The binder covers a surface of the UPF0102 protein HND53_12815, from Pseudomonadota, made up of one face of a helix, a neighbouring strand and nearby loops. No affinity measurements support what follows; structures and outcomes alike are computed predictions.

The target sequence is: MKAKSSGKQAEDIAKNYLVERAIKIVSRNFHSRFGEIDIIGIDNDILIFFEIRYRKNEHFLSAVETVDQHKCKKIVITSEVYLNKHKKYQSYFCRYDVITISGALEQPVIEWIKNAFQA

The starting minibinder, 64 residues long, is: MEDSFFEGFSFEDILEFFRIFLANGAYRAKRIQLASKGPNPEEFEKQLDQRINLLLDFLRELFQ

Computed backbone of the complex, before any changes:
Amino acid sequence: MKAKSSGKQAEDIAKNYLVERAIKIVSRNFHSRFGEIDIIGIDNDILIFFEIRYRKNEHFLSAVETVDQHKCKKIVITSEVYLNKHKKYQSYFCRYDVITISGALEQPVIEWIKNAFQA
Amino acid sequence: MEDSFFEGFSFEDILEFFRIFLANGAYRAKRIQLASKGPNPEEFEKQLDQRINLLLDFLRELFQ
């Protein structure tokens, strides 16, 4: 039975969106004891760590919905765990992107924010 | 507080984080030295600076 949460559906939408744009997906839902990364992919020789965010409504962002510095640090540390496990990527340029999915999941508005935060 | 970066981390978890962080820095430096087609040197240097700043931020959080 397929997961029905809006967050899971948004991640699937983001994955398909990225594959359509020639991103090679190398990991999904990578967990460490420090945090988790939603999608990890490769664009040429760039290793990209994706955070997927879903907004049901297109209201302006509240302070709660802005990019949390602690969340970003957890993603960066978890990416270090990934690199430690996959040493072949140690020479890759690394980038942290956000994909926002908003509106109705049947007709989502997708934004790809490249370099959304840095290490 | 759930917003604290080190909340829920044991001392051993924090030590392991710094070990991984330093080891990755060493591996990246070695691979740059050996690679003819590695990352752009200027962009790698920026990543190195960013890693140093991140380390300092983590240290500040430990002593807060």
């Amino acid at each position: 039975m397929k997961a029905k949460s809006s967050g899971k559906q948004a991640e699937d939408i983001a994955k398909n969106y990225l594959v359509e744009r020639a991103i090679k997906i190398v990991s999904r839902n990578f967990h460490s004891r420090f945090g988790e990364i939603d999608i990890i992919g490769i664009d040429n020789d760039i290793l990209i760590f994706f955070e997927i965010r879903y907004r049901k409504n297109e209201h302006f962002l509240s302070a709660v919905e802005t990019v949390d510095q602690h969340k970003c640090k957890k993603i960066v540390i978890t990416s270090e765990v990934y690199l430690n496990k996959h040493k072949k990527y140690q020479s890759y340029f690394c980038r942290y992107d956000v994909i926002t999915i908003s509106g109705a999941l049947e007709q989502p508005v997708i934004e790809w924010i490249k370099n959304a935060f840095q290490a | 507080m759930e917003d604290s970066f080190f909340e829920g981390f044991s001392f051993e978890d924090i030590l392991e984080f710094f070990r991984i962080f330093l080891a990755n820095g060493a591996y990246r430096a070695k691979r740059i030295q050996l690679a003819s087609k590695g990352p752009n040197p200027e962009e790698f240097e920026k990543q190195l600076d960013q890693r140093i700043n991140l380390l300092l931020d983590f240290l500040r959080e430990l002593f807060q």

The binder's first helix runs from target Arg33 and Phe34 past Ile77, Glu80 and Asn84 to Gln90. Its second returns from target Phe93 towards Lys73. Each trial makes one or more swaps in the template, the best binder so far, which is initially the starting design.

The first trial swaps Arg31 to Met, and the variant's predicted binding underperforms the template. Arg31, in the first helix, only grazes target Ser91. Methionine keeps much of the length without the charge, which may matter here, but the variant has no reliable pose to explain the loss.

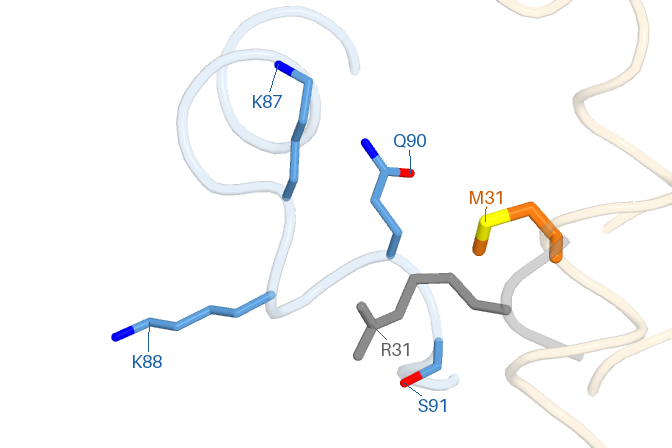
Arg31 to Met, overlaid on the template's pose near target Gln90 and Ser91, with the old side chain gray, the new one orange and target residues blue. Each close-up shows one of several predicted models, with close polar atoms joined by dashes; the discussion ignores those that don't recur across predictions.

Arg31 to Phe and Gln50 to Gly, placed together in the template, shift predicted binding unfavorably. The original residues merely brush target Ser91 and Gln118, respectively. Glycine could destabilize the second helix, but the complex is too uncertain to blame either swap.

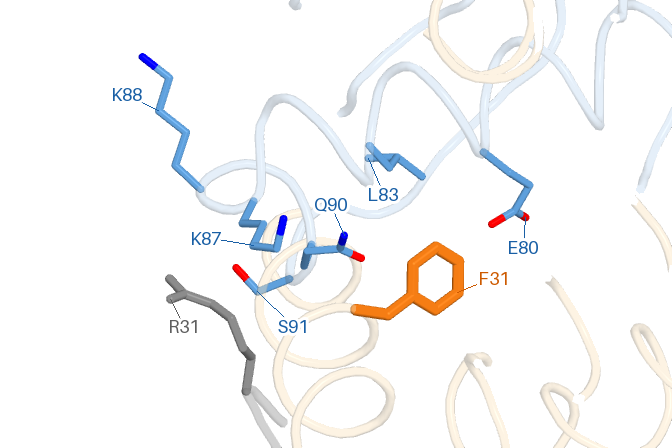
Arg31 to Phe, overlaid on the template's pose near target Lys87, Gln90 and Ser91.

With Arg31 to Leu and Leu54 to Tyr, one would expect weaker binding than the template's. Leu54, in the second helix, rests against target Ala119. Tyrosine's placement is unresolved, and losing Arg31 might alone account for the decline.

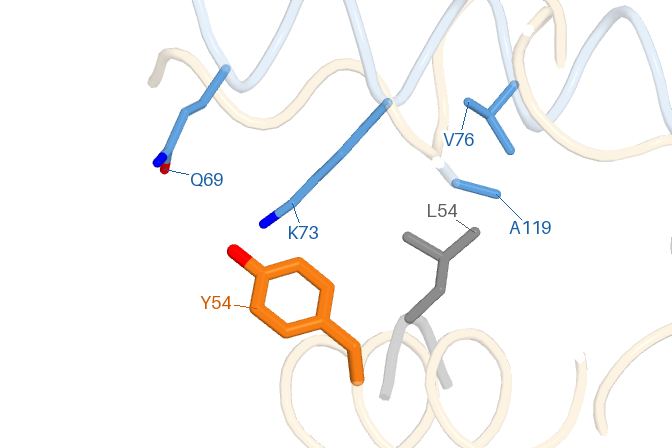
Leu54 to Tyr, overlaid on the template's pose near target Lys73, Val76 and Ala119.

After Asn24 to Glu and Arg28 to Ala, the modelled hold on the target is neither firmer nor looser. Asn24's hydrogen bonds to target Glu80 and Gln90 give way to a like charge beside Glu80, and Ala28 lacks arginine's bonds to the Gln90 and Tyr92 backbone. Binder Arg31 forms a salt bridge with Glu80, perhaps compensating.

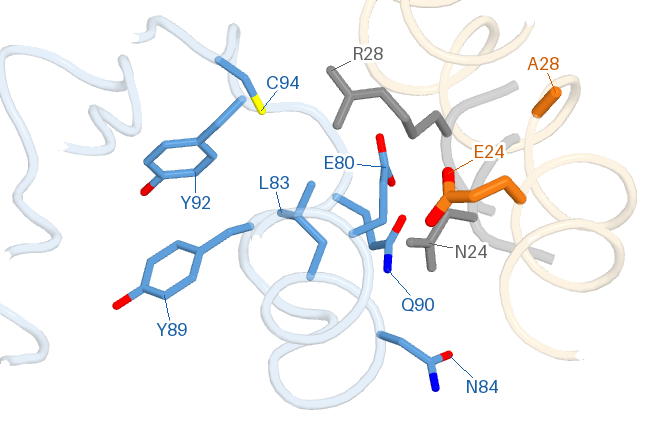
Asn24 to Glu and Arg28 to Ala, near target Glu80, Asn84, Gln90 and Tyr92.

Following Glu16 to Asp, Phe58 to Glu and Glu61 to Asn, computed binding moves downward. In the template, Glu16 lies against target Arg33, Phe58 covers Lys73 and Ile77, and Glu61 pairs with Lys73. Losing a ring and a salt bridge is plausibly costly, though no dependable pose confirms this.

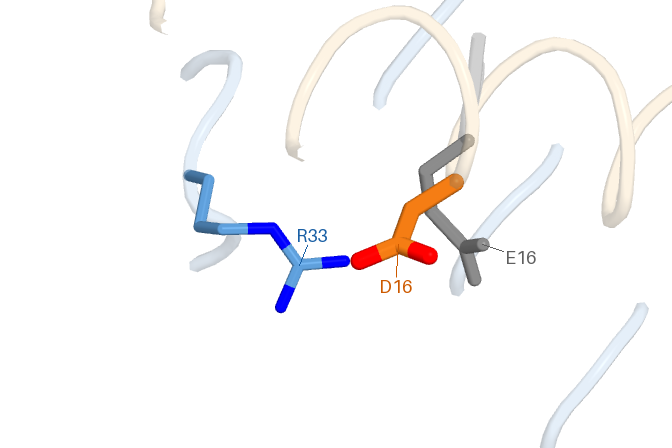
Glu16 to Asp beside target Arg33.

A variant combining Ala23 to Glu, Gln47 to Glu and Leu54 to Phe is predicted to outperform the template. Glu23 hydrogen-bonds to target Asn84, which alanine hardly reached, while position 47 loses its contact with Phe93. Phe54 extends beyond target Ala119 to Val76 and Ile77, a nonpolar patch suited to a ring. The swaps cannot be credited separately, and all enter the template.

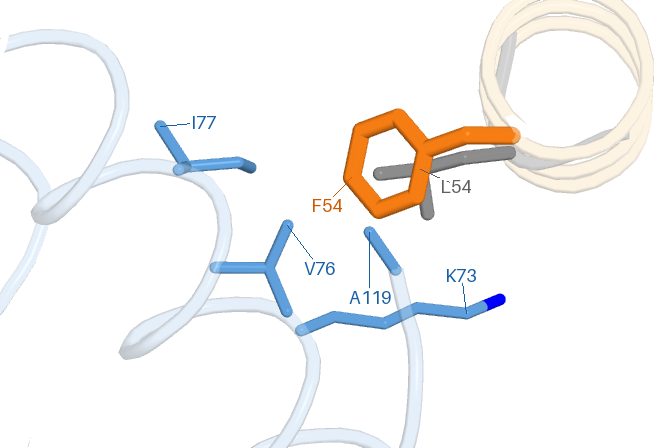
Leu54 to Phe among target Val76, Ile77 and Ala119.

Phe9 to Tyr and Arg51 to Tyr leave predicted binding about where it was. Tyr9, in a loop, stays against target Phe34 and adds a hydrogen bond to the Arg33 backbone. Tyr51 touches target Glu80, while the salt bridge passes to binder Arg28. These additions bring no net gain, and the template stands.

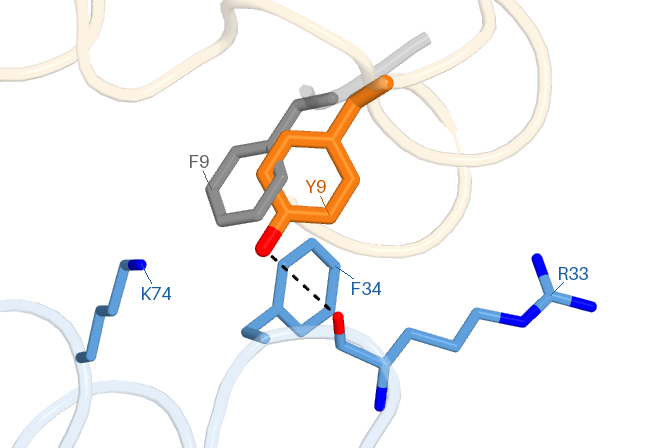
Phe9 to Tyr beside target Arg33 and Phe34.

Given Phe5 to Asp, Ile20 to Val and Phe54 to Met, one would expect binding about as tight as the template's. Asp5 abandons target His70, Lys73, Lys74 and Ile77, and Met54 leaves the nonpolar patch for Glu80. Val20 retains isoleucine's contacts with target Glu80, Val81 and Asn84. New contacts from binder Asp57 to Lys73 and Phe58 to Phe34 may offset the losses.

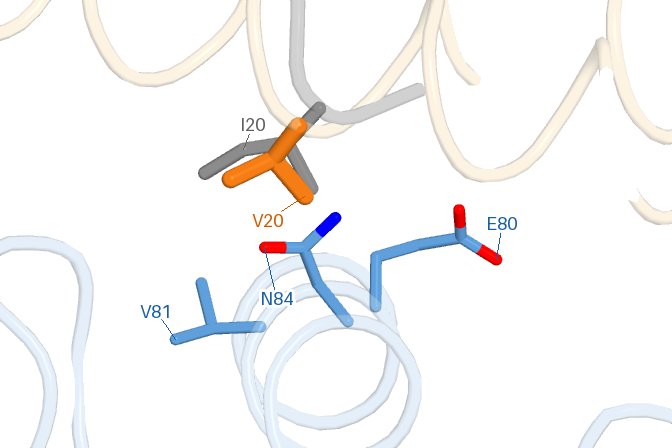
Ile20 to Val against target Glu80, Val81 and Asn84.

With Tyr27 to Trp and Phe44 to His, the predicted hold is firmer than the template's. Tryptophan offers a broader ring to the same target residues, Lys87 and Gln90. His44, in the second helix, meets target Phe93, whereas phenylalanine had no lasting contact. Either could help, and both are carried forward.

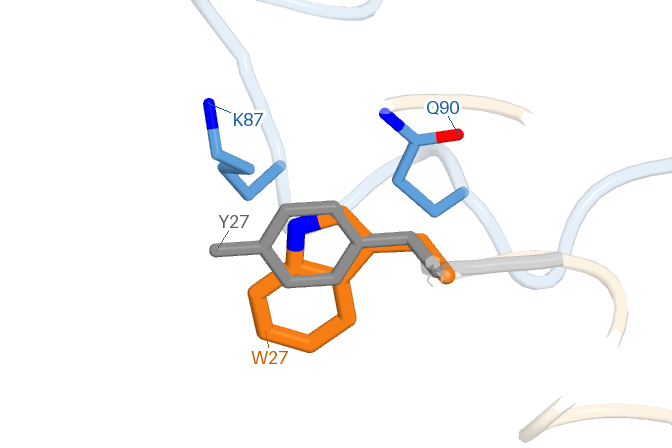
Tyr27 to Trp beside target Lys87 and Gln90.

After Arg51 to His alone, modelled binding moves upward, and the swap joins the template. Histidine rests against target Glu80, binder Arg28 takes over the salt bridge, and binder Glu47 bonds to the Cys94 backbone. The same handover accompanied Tyr51 without net benefit, so histidine's compact, polar ring may also matter.

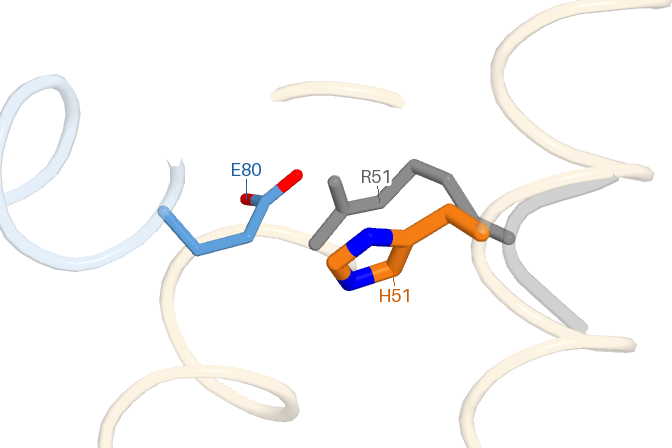
Arg51 to His beside target Glu80.

The variant carrying Ser4 to Ala, Glu43 to Gln and Gln50 to Ala outperforms the template in predicted binding. Ala4 still only skims target His70, and Ala50 gives up a hydrogen bond to Gln118. Gln43 stays against target Phe93, joined by binder Asn40. A neutral neighbour may suit that ring, although the contacts do not single out a cause. All three swaps are kept.

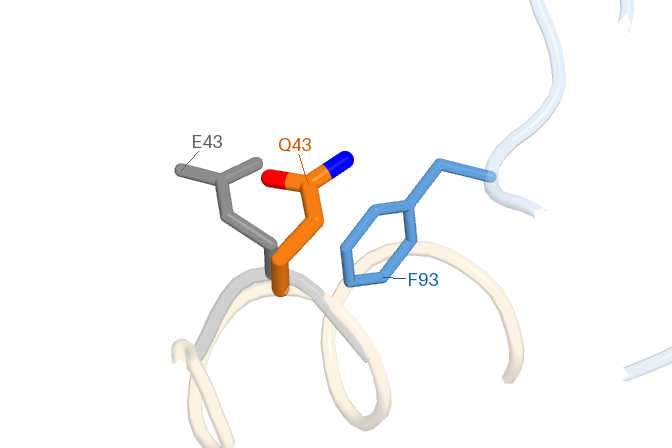
Glu43 to Gln against target Phe93.

Introducing Asp13 to Glu, Asn24 to Ser and Leu56 to Glu shifts predicted binding very unfavorably. In the template, Asp13 pairs with target Arg33, Asn24 bonds to Glu80 and Asn84, and Leu56 has no persistent target contact. Both polar anchors change at once, and no credible pose emerges.

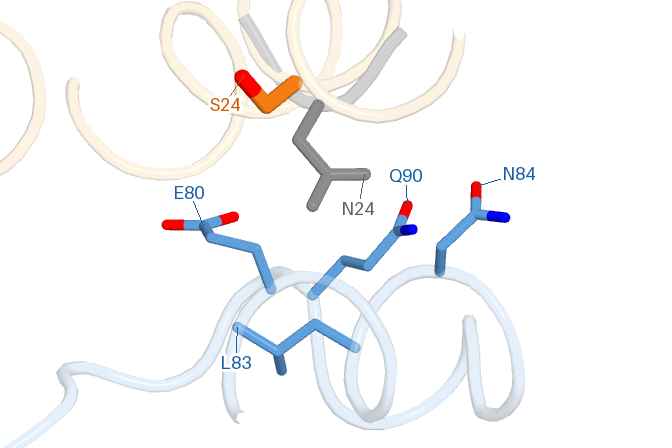
Asn24 to Ser near target Glu80 and Asn84.

For Ser10 to Asp with Phe21 to Leu, one would expect weaker binding than the template's. Asp10 loses serine's faint contact with target Arg33. Leu21 still meets target Ile77 and Glu80, but may fill the space less well. Elsewhere, binder Phe5, Glu16 and Phe54 lose His70, Phe34 and Ala119, respectively.

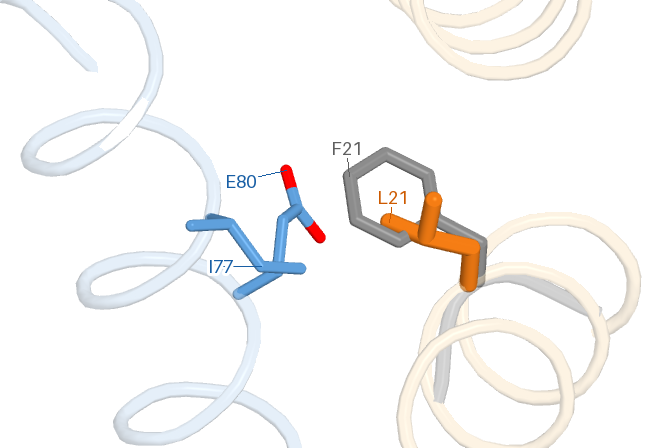
Phe21 to Leu against target Ile77 and Glu80.

With Asp13 to Glu, Ile20 to Val and Ile32 to Val, the predicted hold is far looser than the template's. Ile32 has no stable target contact, and Val20 was tolerated earlier. Suspicion therefore falls on the salt bridge from position 13 to target Arg33, though the variant's pose is undetermined.

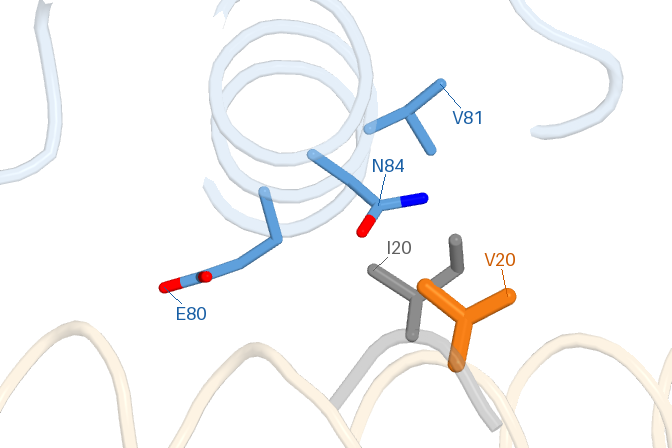
Ile20 to Val near target Glu80, Val81 and Asn84, in the variant that also changes Asp13 and Ile32.

After just Asp13 to Glu and Ile20 to Val, computed binding moves sharply downward, again without a trustworthy pose. The decline thus does not require Val32. Glutamate preserves the charge, so its extra methylene may spoil the spacing to target Arg33, although a joint effect with Val20 remains possible.

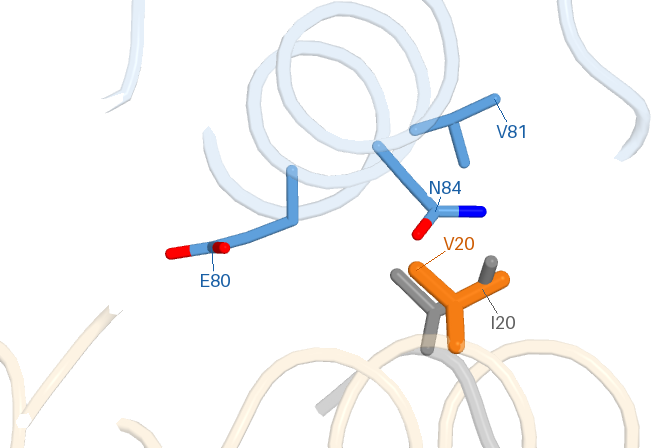
Ile20 to Val near target Glu80, Val81 and Asn84, in the variant that also changes Asp13.

The variant with only Asn24 to Ser is predicted to underperform the template by a wide margin. Serine still bonds to target Glu80 and Asn84 but loses the Glu80 backbone. Binder Ile20 and Glu23 also release Asn84, and Arg31 releases the Tyr92 backbone. Serine may be too short to support this network, whereas the longer glutamate was tolerated alongside Ala28.

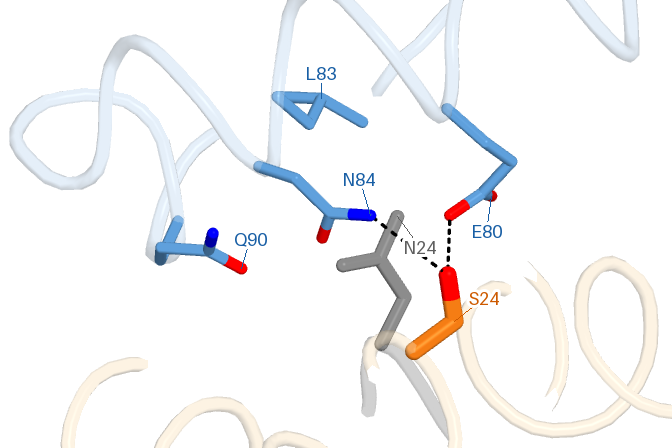
Asn24 to Ser near target Glu80, Leu83, Asn84 and Gln90.

Placing Asn24 to Tyr, Arg28 to Tyr and Phe54 to Trp in the template shifts predicted binding steeply for the worse. Large rings replace two polar partners of target Glu80 and enlarge the side chain over Val76 and Ile77. Crowding is plausible, but the complex cannot be modelled with confidence.

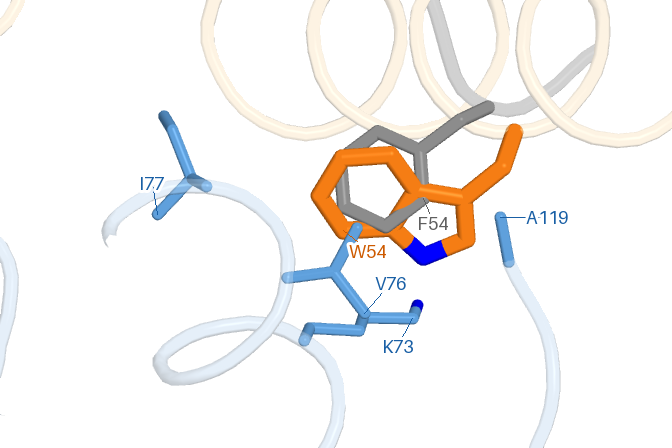
Phe54 to Trp near target Lys73, Val76, Ile77 and Ala119.

With Ile20 to Val and Leu55 to Ile, one would expect roughly the template's binding, so neither is adopted. Val20 again meets target Glu80, Val81 and Asn84, and position 55 has no regular target contact before or after. This tolerance strengthens the inference that Glu13 drove the earlier declines.

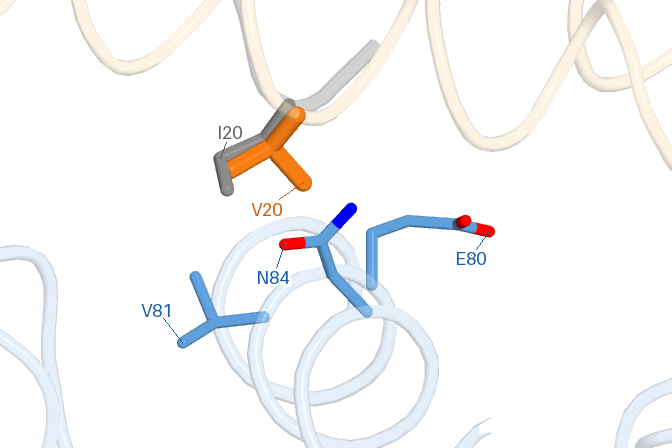
Ile20 to Val against target Glu80, Val81 and Asn84, in the variant that also changes Leu55.

After Phe17 to Met and Arg31 to Thr, the modelled hold is much looser than the template's. Met17 keeps phenylalanine's contacts with target Phe34 and Ile77. Thr31 merely rests on target Ser91, losing arginine's hydrogen bonds to the Gln90 and Tyr92 backbone. This fits the other Arg31 replacements, although losing the Phe17 ring may contribute.

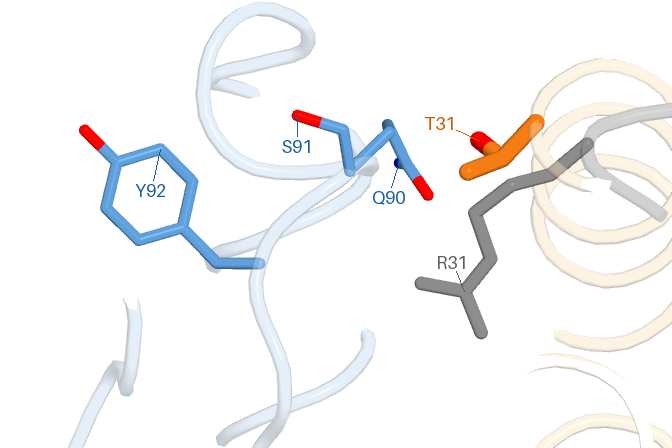
Arg31 to Thr near target Gln90, Ser91 and Tyr92.

The best design overall carries Ala4, Glu23, Trp27, Gln43, His44, Glu47, Ala50, His51 and Phe54, and is predicted to bind far better than the start, through a confidently modelled interface.

Its sequence is: MEDAFFEGFSFEDILEFFRIFLENGAWRAKRIQLASKGPNPEQHEKELDAHINFLLDFLRELFQ

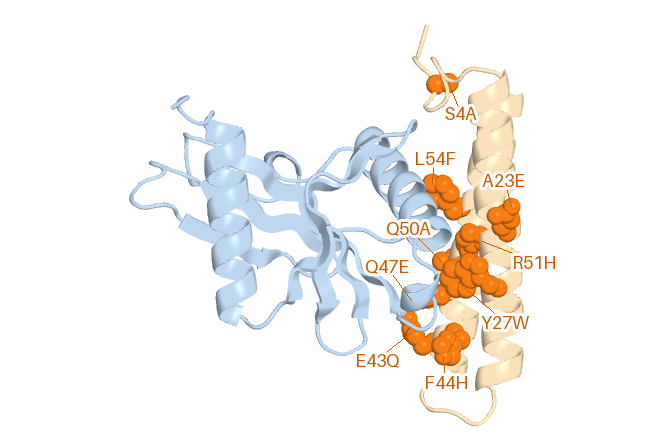
The final complex, with the target pale blue, the binder pale orange and side chains that differ from the start as orange spheres.

The predictions favor a nonpolar centre bordered by well-spaced polar groups. Binder Phe17, Phe21 and Phe54 cover target Ile77 and its neighbours, while position 20 accepts isoleucine or valine against Val81. Around target Glu80 and Asn84, they favor Asn24 and His51, accompanied by Glu23 and Arg28. At the edges, they favor a short acid at binder position 13 for target Arg33 and arginine at 31 for the Gln90 and Tyr92 backbone. Trp27 against target Gln90, and Gln43 and His44 against Phe93, belong to favored combinations.

The clearest swaps to avoid are Asn24 to Ser and replacements of Arg31. Evidence from combined swaps also argues against lengthening Asp13, giving up the rings at 17 and 21, or crowding several large rings around target Glu80 and Ile77.